A single phenylalanine on one of this target's helices is touched by five residues of the binder at once, which makes it the natural place to start reading the interface. The target is the protein GrpE from Candidatus Dojkabacteria bacterium; in bacteria, GrpE helps the chaperone DnaK swap its nucleotide. The binder is a minibinder of 75 residues, built mostly from three helices. Structures and outcomes alike are computed predictions, and none has been checked by experiment.

Target sequence: MSKDRQPKADKNQTNPNEEINQSEISELDQVKQELENEKERRLRVMADFENFKKRIEGEKAMFGAMANMGLIQEILEINDDLQLALDDSDLDLDRAKSSITTAQEKLKATVRNAGIDAIEIKVGDDFDSNTMEAIQAVPDEKNAGKVIAVISSAYKYADKDGILKAAKVIVGK

Starting binder: MRRRRRPSIDSLSPPAWARLRRLYAEVEESGNQRIMQLFARAMYRFLNSDDPDGEEVLLRAMDALERLARELRRR

Here is the predicted structure of the unmutated complex.
């Protein structure tokens, strides 16, 4: 082992070897500290992320209940509006039609807000087994393969492919 | 006959997770029943999505909810 007392620098003020060595050691210590700080931050962020993810997964049933509650509340409001019309002692046909129309518009909006789009099907459309179920076929050569009556509407999910409910139609044959 | 379900929650990017966490806190702080119900609807669809588009649906919902929350926020 060479001498323990490392000679002071060749010059006592700034030994180039000592200054370079201390500067290199200080830079390495700073980089090591920064690395440890980043590892700690990353671990904390990952733990917070996993905790939040578990919370969200655990709240899935609550989100379902809240989503349904909002839909139910809108439906109940529509029912209350219809009840007010039924309780109106001055109700006539024009007011009744207006109340029914308003309630129907609210119901359509409620269904759309729930993520369900109506599929528009009209008399004269070609039959399409992807969106329609023919519940009856009647002799009508002029309208063979075409919708001649719409019994009930079709509906789809707004945010993906797939039919919630096929229309029920009468077709010509 | 759906495909084998994959957790859609794993498909969300870290920045989207951070955004969702902030939005969730804002929705809770708002106390606004309409905003809370809309948020719950979006989350329920996202968590039940077997479809890779579930993230896109959530991101669009977050855009709308953030705008609405800012309009209703009282500071």
């Amino acid at each position: 082992m060479s001498k323990d007392r490392q000679p002071k620098a060749d010059k006592n003020q700034t030994n180039p070897n000592e200054e370079i060595n201390q500067s290199e050691i200080s830079e390495l210590d700073q980089v090591k500290q920064e690395l440890e700080n980043e590892k700690e931050r990353r671990l904390r962020v990952m733990a917070d992320f996993e905790n939040f993810k578990k919370r969200i997964e655990g709240e899935k049933a609550m989100f379902g209940a809240m989503a349904n509650m909002g839909l139910i509340q809108e439906i109940l409001e529509i029912n209350d509006d219809l009840q007010l019309a039924l309780d109106d002692s001055d109700l006539d046909l024009d007011r009744a039609k207006s109340s029914i129309t308003t309630a129907q518009e609210k119901l359509k909006a409620t269904v759309r807000n729930a993520g369900i789009d109506a599929i528009e099907i009209k008399v004269g459309d070609d039959f399409d087994s992807n969106t329609m179920e023919a519940i009856q076929a009647v002799p009508d050569e002029k309208n063979a393969g075409k919708v001649i009556a719409v019994i009930s509407s079709a509906y789809k999910y707004a945010d993906k492919d797939g039919i919630l409910k096929a229309a029920k139609v009468i077709v010509g044959k | 006959m759906r495909r084998r379900r994959r957790p859609s929650i794993d498909s969300l990017s870290p920045p989207a997770w951070a955004r969702l966490r902030r939005l969730y806190a804002e929705v809770e702080e708002s106390g606004n029943q309409r905003i809370m119900q809309l948020f719950a609807r979006a989350m329920y669809r996202f968590l039940n999505s077997d479809d890779p588009d579930g993230e896109e649906v959530l991101l669009r919902a977050m855009d709308a909810l953030e705008r609405l929350a800012r309009e209703l926020r009282r500071r």

That phenylalanine is the target's F63, and around it sit F39, A40, M43, Y44 and L47, all from the binder's helix 2. A second greasy patch, the target's F49 and F52, meets W17, L20 and R21 on the binder's helix 1, with Y24 reaching F52 as well. Charges frame these patches. Binder D10 pairs with the target's K53, and binder E28 with its R55. At the far edge is a target loop containing D159, which binder V57 on helix 3 touches. Each design below changed one or two residues of the working design, the best one so far.

The first design paired R21->F with R45->Y. R21, on helix 1, lay against the target's F52, while R45, on helix 2, made only slight contact with A114, G115 and D159. Predicted binding by this variant trailed that of the working design, which stayed as it was. The model gave no reliable view of the new contacts. Both swaps removed a positive charge, which may have mattered, but the pair can't be separated.

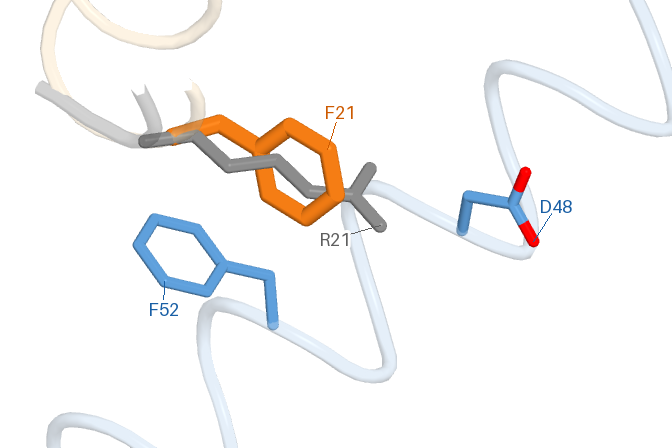
Close-up of R21->F, with the old side chain in gray, the new one in orange and the target's D48 and F52 in blue. The close-ups each come from a single predicted structure, whose polar contacts are dashed; the description keeps to bonds found in a majority of the models.

Next came R5->N with W17->Y. R5 sits in the loop before helix 1 and had no lasting contact with the target; W17 lay across the target's F49, F52 and K53. The binder bearing both swaps was predicted to engage the target less tightly than the working design, so neither was kept. Its new contacts were too uncertain to read. Tyrosine is aromatic but smaller than tryptophan, so lost contact area is a possible reason.

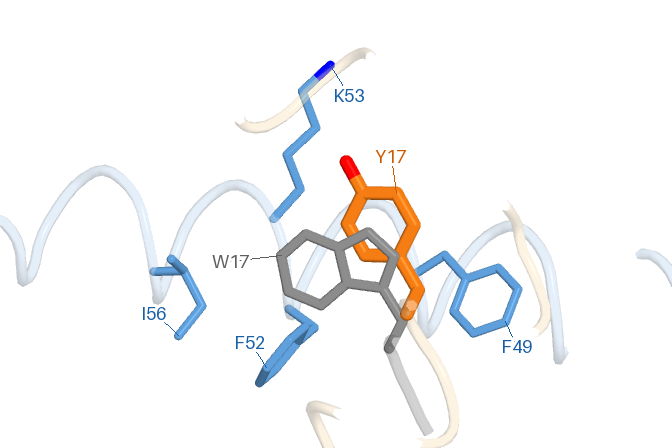
Close-up of W17->Y beside the target's F49, F52, K53 and I56.

Another design joined F39->M to V57->H. F39 pressed on the target's F63, and V57 touched D159. For this complex, the pair was predicted to be a strongly affinity-reducing change, and the working design stood. No trustworthy new contacts came with that result. Methionine gives up the aromatic ring that faced F63, though histidine at 57 could equally share the blame.

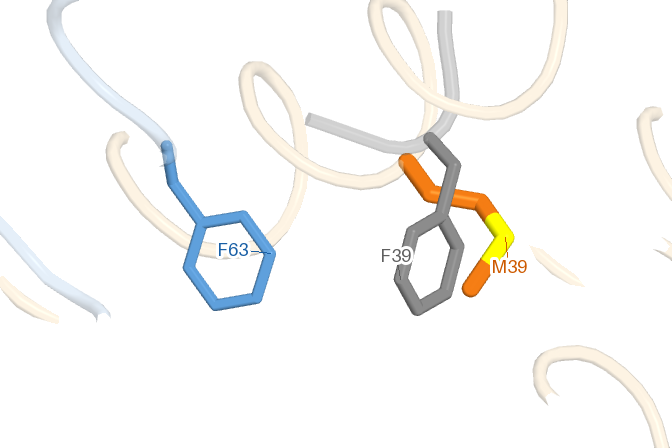
Close-up of F39->M, laid onto the earlier design's pose, with the target's F63.

L20->V was tried alone. L20, on helix 1, rested on the target's F52. With valine there, the binder was predicted to end up binding worse, and leucine stayed. The variant's contacts could not be placed with confidence, but valine is the shorter side chain and probably fills less of the space beside F52.

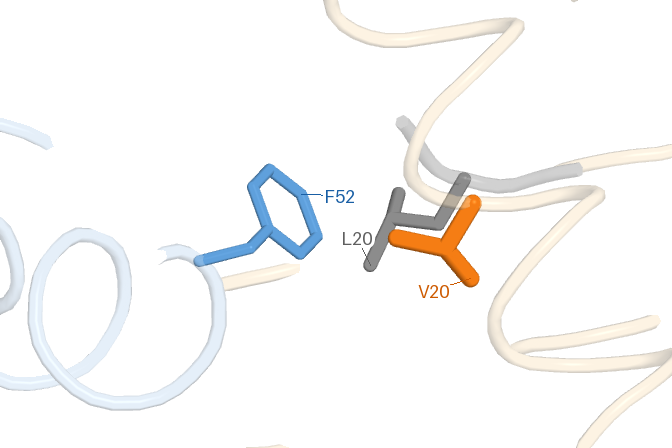
Close-up of L20->V beside the target's F52.

Then F39->I was combined with R45->G. As before, F39 covered the target's F63 and R45 lightly brushed A114, G115 and D159. Next to the working design, this variant was predicted to bind the target much worse, and it was dropped. Its interface was not resolved reliably. The pair removed an aromatic ring and a positive charge together, so the loss belongs to both swaps jointly.

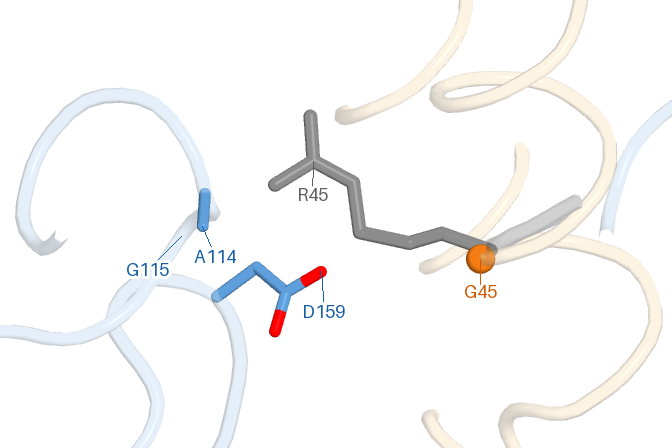
Close-up of R45->G, laid onto the earlier design's pose, with the target's A114, G115 and D159.

I9->V came with D51->S. I9, in the loop before helix 1, touched the target's K53 and E57; D51, in the loop between helices 2 and 3, scarcely met K160. Together the swaps probably leave the binder binding the target more tightly, and both were carried forward. V9 kept K53 but not E57. S51 now lay against D159, with a hydrogen bond between the two backbones. Nearby, S49 bonded to the backbone of D159, R45 met G115, and R5 formed a salt bridge with D161. Removing an acid from beside the target's acidic D159 may have helped, though the share due to I9->V is unknown.

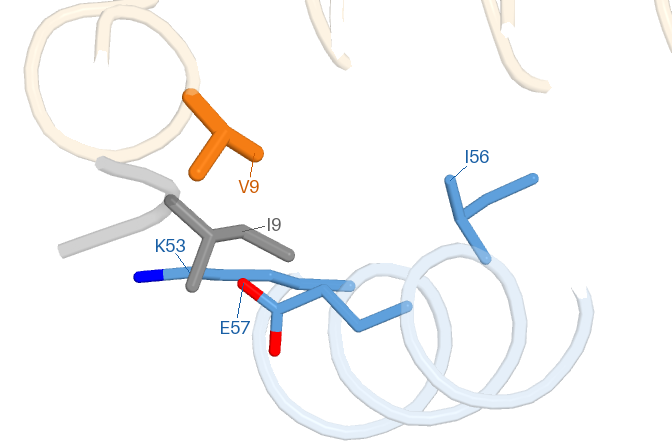
Close-up of I9->V beside the target's K53, I56 and E57.

Y44->E was a single swap on helix 2, where Y44 touched the target's K60, F63 and G64. Predicted binding by the variant fell far short of the working design's, so tyrosine stayed. The new contacts were unclear. An acid might have been expected to suit K60, but glutamate lacks the aromatic ring that lay on F63, and that loss probably weighed more.

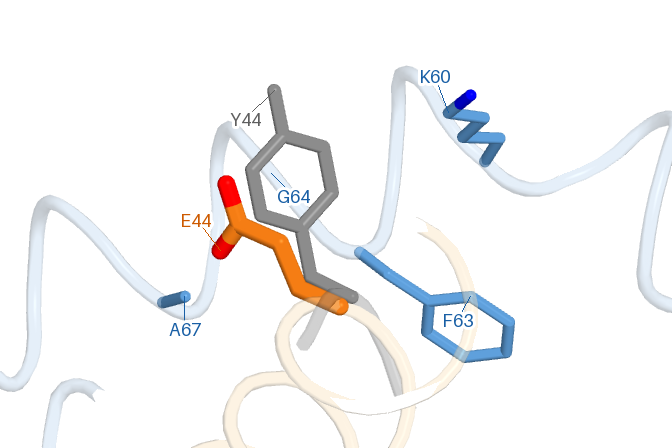
Close-up of Y44->E, laid onto the earlier design's pose, with the target's K60, F63, G64 and A67.

The next design carried W17->Q and R41->N. W17 still covered the target's F49, F52 and K53, while R41 on helix 2 touched A67 and formed a salt bridge with E74. With both swaps, the binder was predicted to engage the target far less tightly than the working design, which was left unchanged. No dependable contacts were available afterward. A large aromatic and a positive charge had gone at once, so this result alone can't say which mattered more.

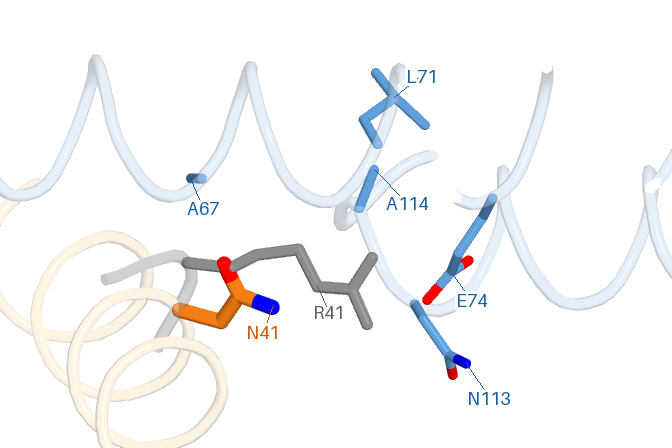
Close-up of R41->N beside the target's A67, L71, E74, N113 and A114.

R41->K was paired with L47->Q. R41 had the same contacts with A67 and E74, and L47, also on helix 2, sat against the target's I56, K60 and F63. The combination was predicted to be a severely affinity-reducing change and was not kept. How the new residues sat was uncertain. Lysine keeps the positive charge, so the polar glutamine in a greasy spot is a plausible culprit, but not a proven one.

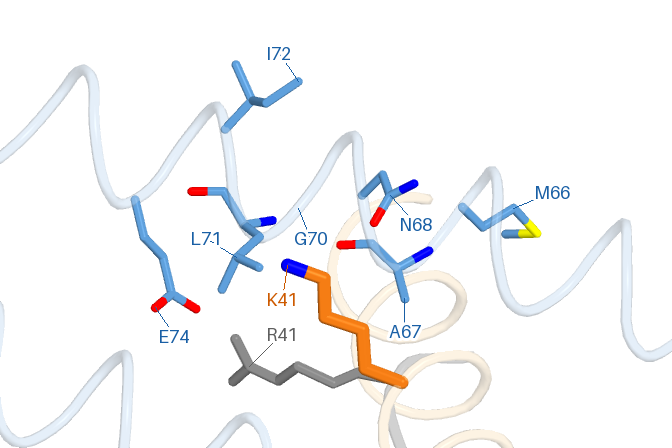
Close-up of R41->K, laid onto the earlier design's pose, with the target's M66, A67, N68, G70, L71, I72 and E74.

R21->K and L68->A were tried together. R21 lay on the target's F52; L68, on helix 3, had no lasting contact with the target. The binder was predicted to end up binding better, and both swaps joined the working design. K21 still covered F52, A68 still touched nothing, and D50 lost a hydrogen bond to the backbone of D161. These contacts don't explain the gain.

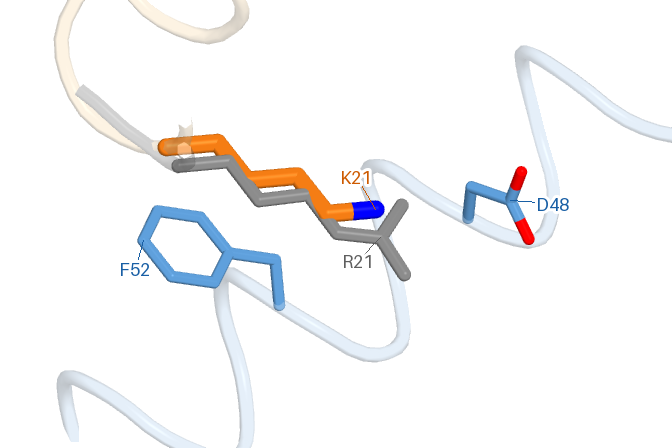
Close-up of R21->K beside the target's D48 and F52.

Two helix 2 swaps followed, Q33->N and M43->L. Q33 barely reached the target's Q73, and M43 sat on I56 and F63. Next to the working design, this variant was predicted to bind about equally well, so the working design was left alone. N33 lost its faint contact, while L43 held both of its own. Leucine and methionine are both greasy and similar in size, which fits the small effect.

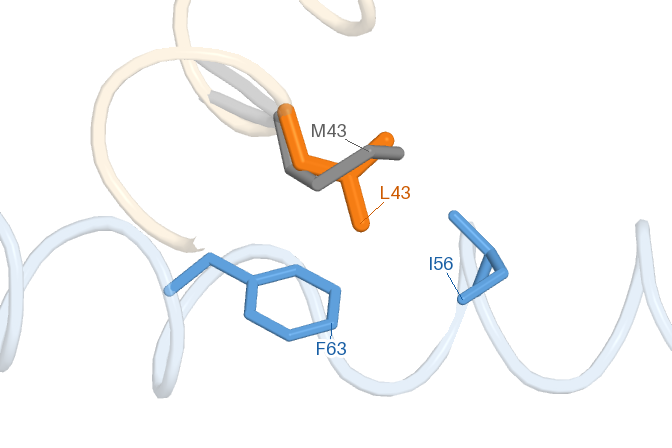
Close-up of M43->L beside the target's I56 and F63.

K21->E was joined with S51->D. K21 rested on the target's F52, and S51 just touched D159. The two swaps probably leave the binder binding the target much less tightly, and neither was kept. E21 still lay on F52, but D51 had no lasting contact, and R41 lost its salt bridge with E74. Placing an acid near the target's D159 may have caused repulsion, though the charge reversal at 21 could matter as much.

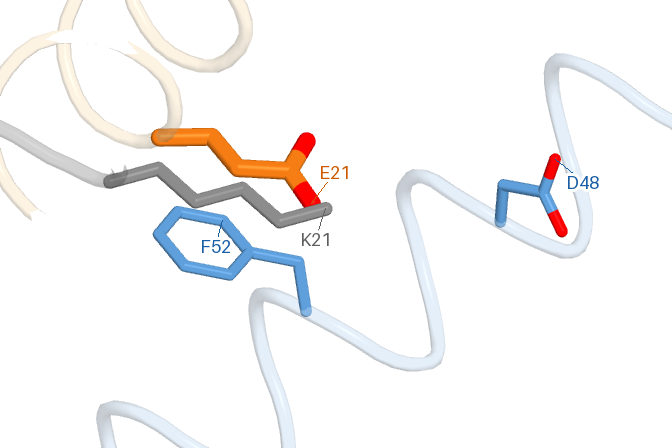
Close-up of K21->E beside the target's D48 and F52.

W17->Q returned, this time alone, with W17 still spread over the target's F49, F52 and K53. Predicted binding by this variant trailed the working design's by a wide margin, and tryptophan stayed. Q17 kept only F49. Glutamine is smaller, polar and not aromatic, a poor match for two phenylalanines. Here the loss can be assigned to position 17 itself.

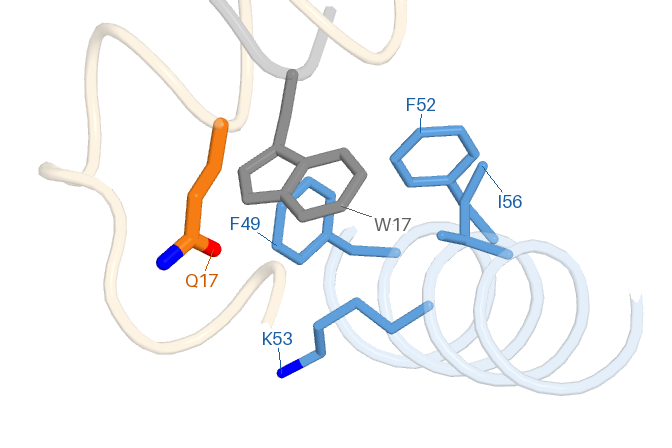
Close-up of W17->Q beside the target's F49, F52, K53 and I56.

Q37->I tested helix 2 where Q37 met the target's G70. The binder bearing it was predicted to engage the target about as tightly as the working design, and the swap was not adopted. I37 touched G70 just as Q37 had. Glycine has no side chain to favor either one, which may be why the change mattered so little.

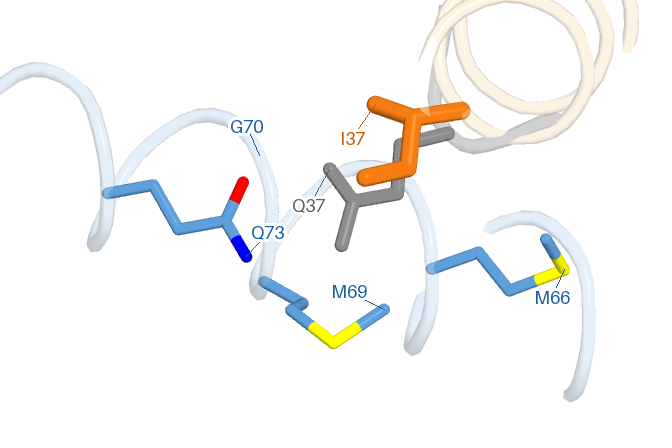
Close-up of Q37->I beside the target's M66, M69, G70 and Q73.

W17->F was combined with R41->Y. W17 had its usual three partners, and R41 paired with the target's E74 while touching N113 and A114. For this complex, the pair was predicted to be a strongly affinity-reducing change, and it was set aside. The new contacts could not be trusted. Phenylalanine is aromatic but smaller than tryptophan, and tyrosine cannot replace arginine's charge, so either swap may have contributed.

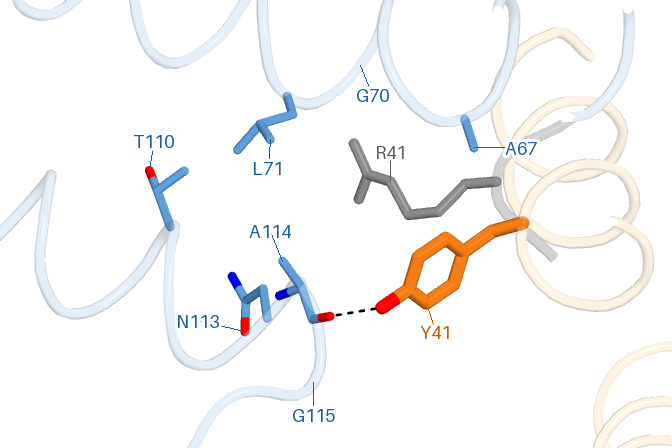
Close-up of R41->Y beside the target's A67, G70, L71, T110, N113, A114 and G115.

V57->R changed one residue on helix 3, where V57 only grazed the target's D159. With arginine there, the binder was predicted to end up binding far better, and the swap was carried forward. R57 formed a salt bridge with D159, and S51 regained its backbone hydrogen bond to the same residue. A positive charge facing an acid is the likely reason.

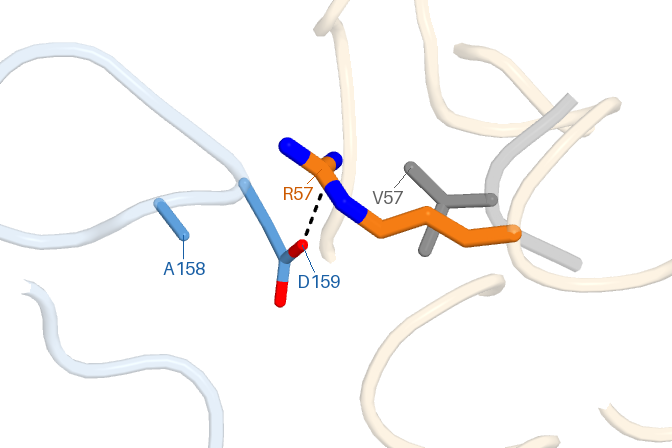
Close-up of V57->R beside the target's A158 and D159.

That made this the best design overall, predicted to bind far better than the start. It carries I9->V, R21->K, D51->S, V57->R and L68->A.

Final binder: MRRRRRPSVDSLSPPAWARLKRLYAEVEESGNQRIMQLFARAMYRFLNSDSPDGEERLLRAMDALERAARELRRR

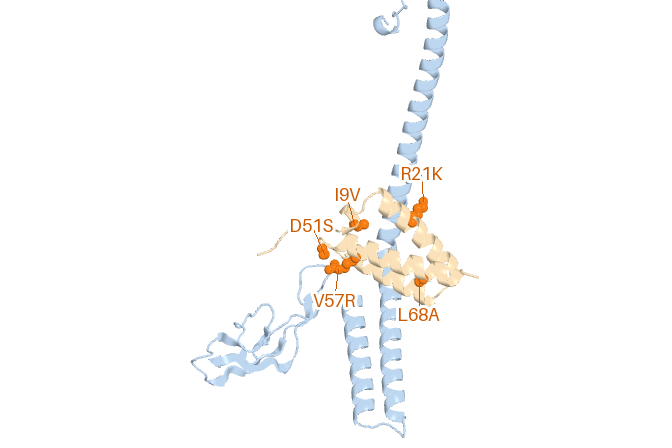
The whole final complex, with the target in pale blue, the binder in pale orange and the side chains that differ from the start as orange spheres.

What does this target want from a binder? The predictions favor a broad aromatic at binder position 17, against the target's F49 and F52. Glutamine alone cost a great deal there, and the smaller aromatics did poorly too, though only in paired designs. Leucine is favored over valine at 20, and tyrosine over glutamate at 44, beside F63. Greasy side chains also fill 39, 43 and 47. Leucine did as well as methionine at 43, but the losses at 39 and 47 came in pairs and remain unassigned.

Around the target's D159, the predictions favor positive charge, most clearly arginine at 57. Serine looks preferable to aspartate at 51, though both tests of that came with another swap. Lysine seems to suit 21 and glutamate does not, with the same caveat. Arginine at 41 and 45 is worth keeping, since every design that changed either one fared worse, but never in isolation. Position 37 appears tolerant. Above all, the predictions advise against putting polar or acidic side chains on the phenylalanine patches, or extra acids beside D159.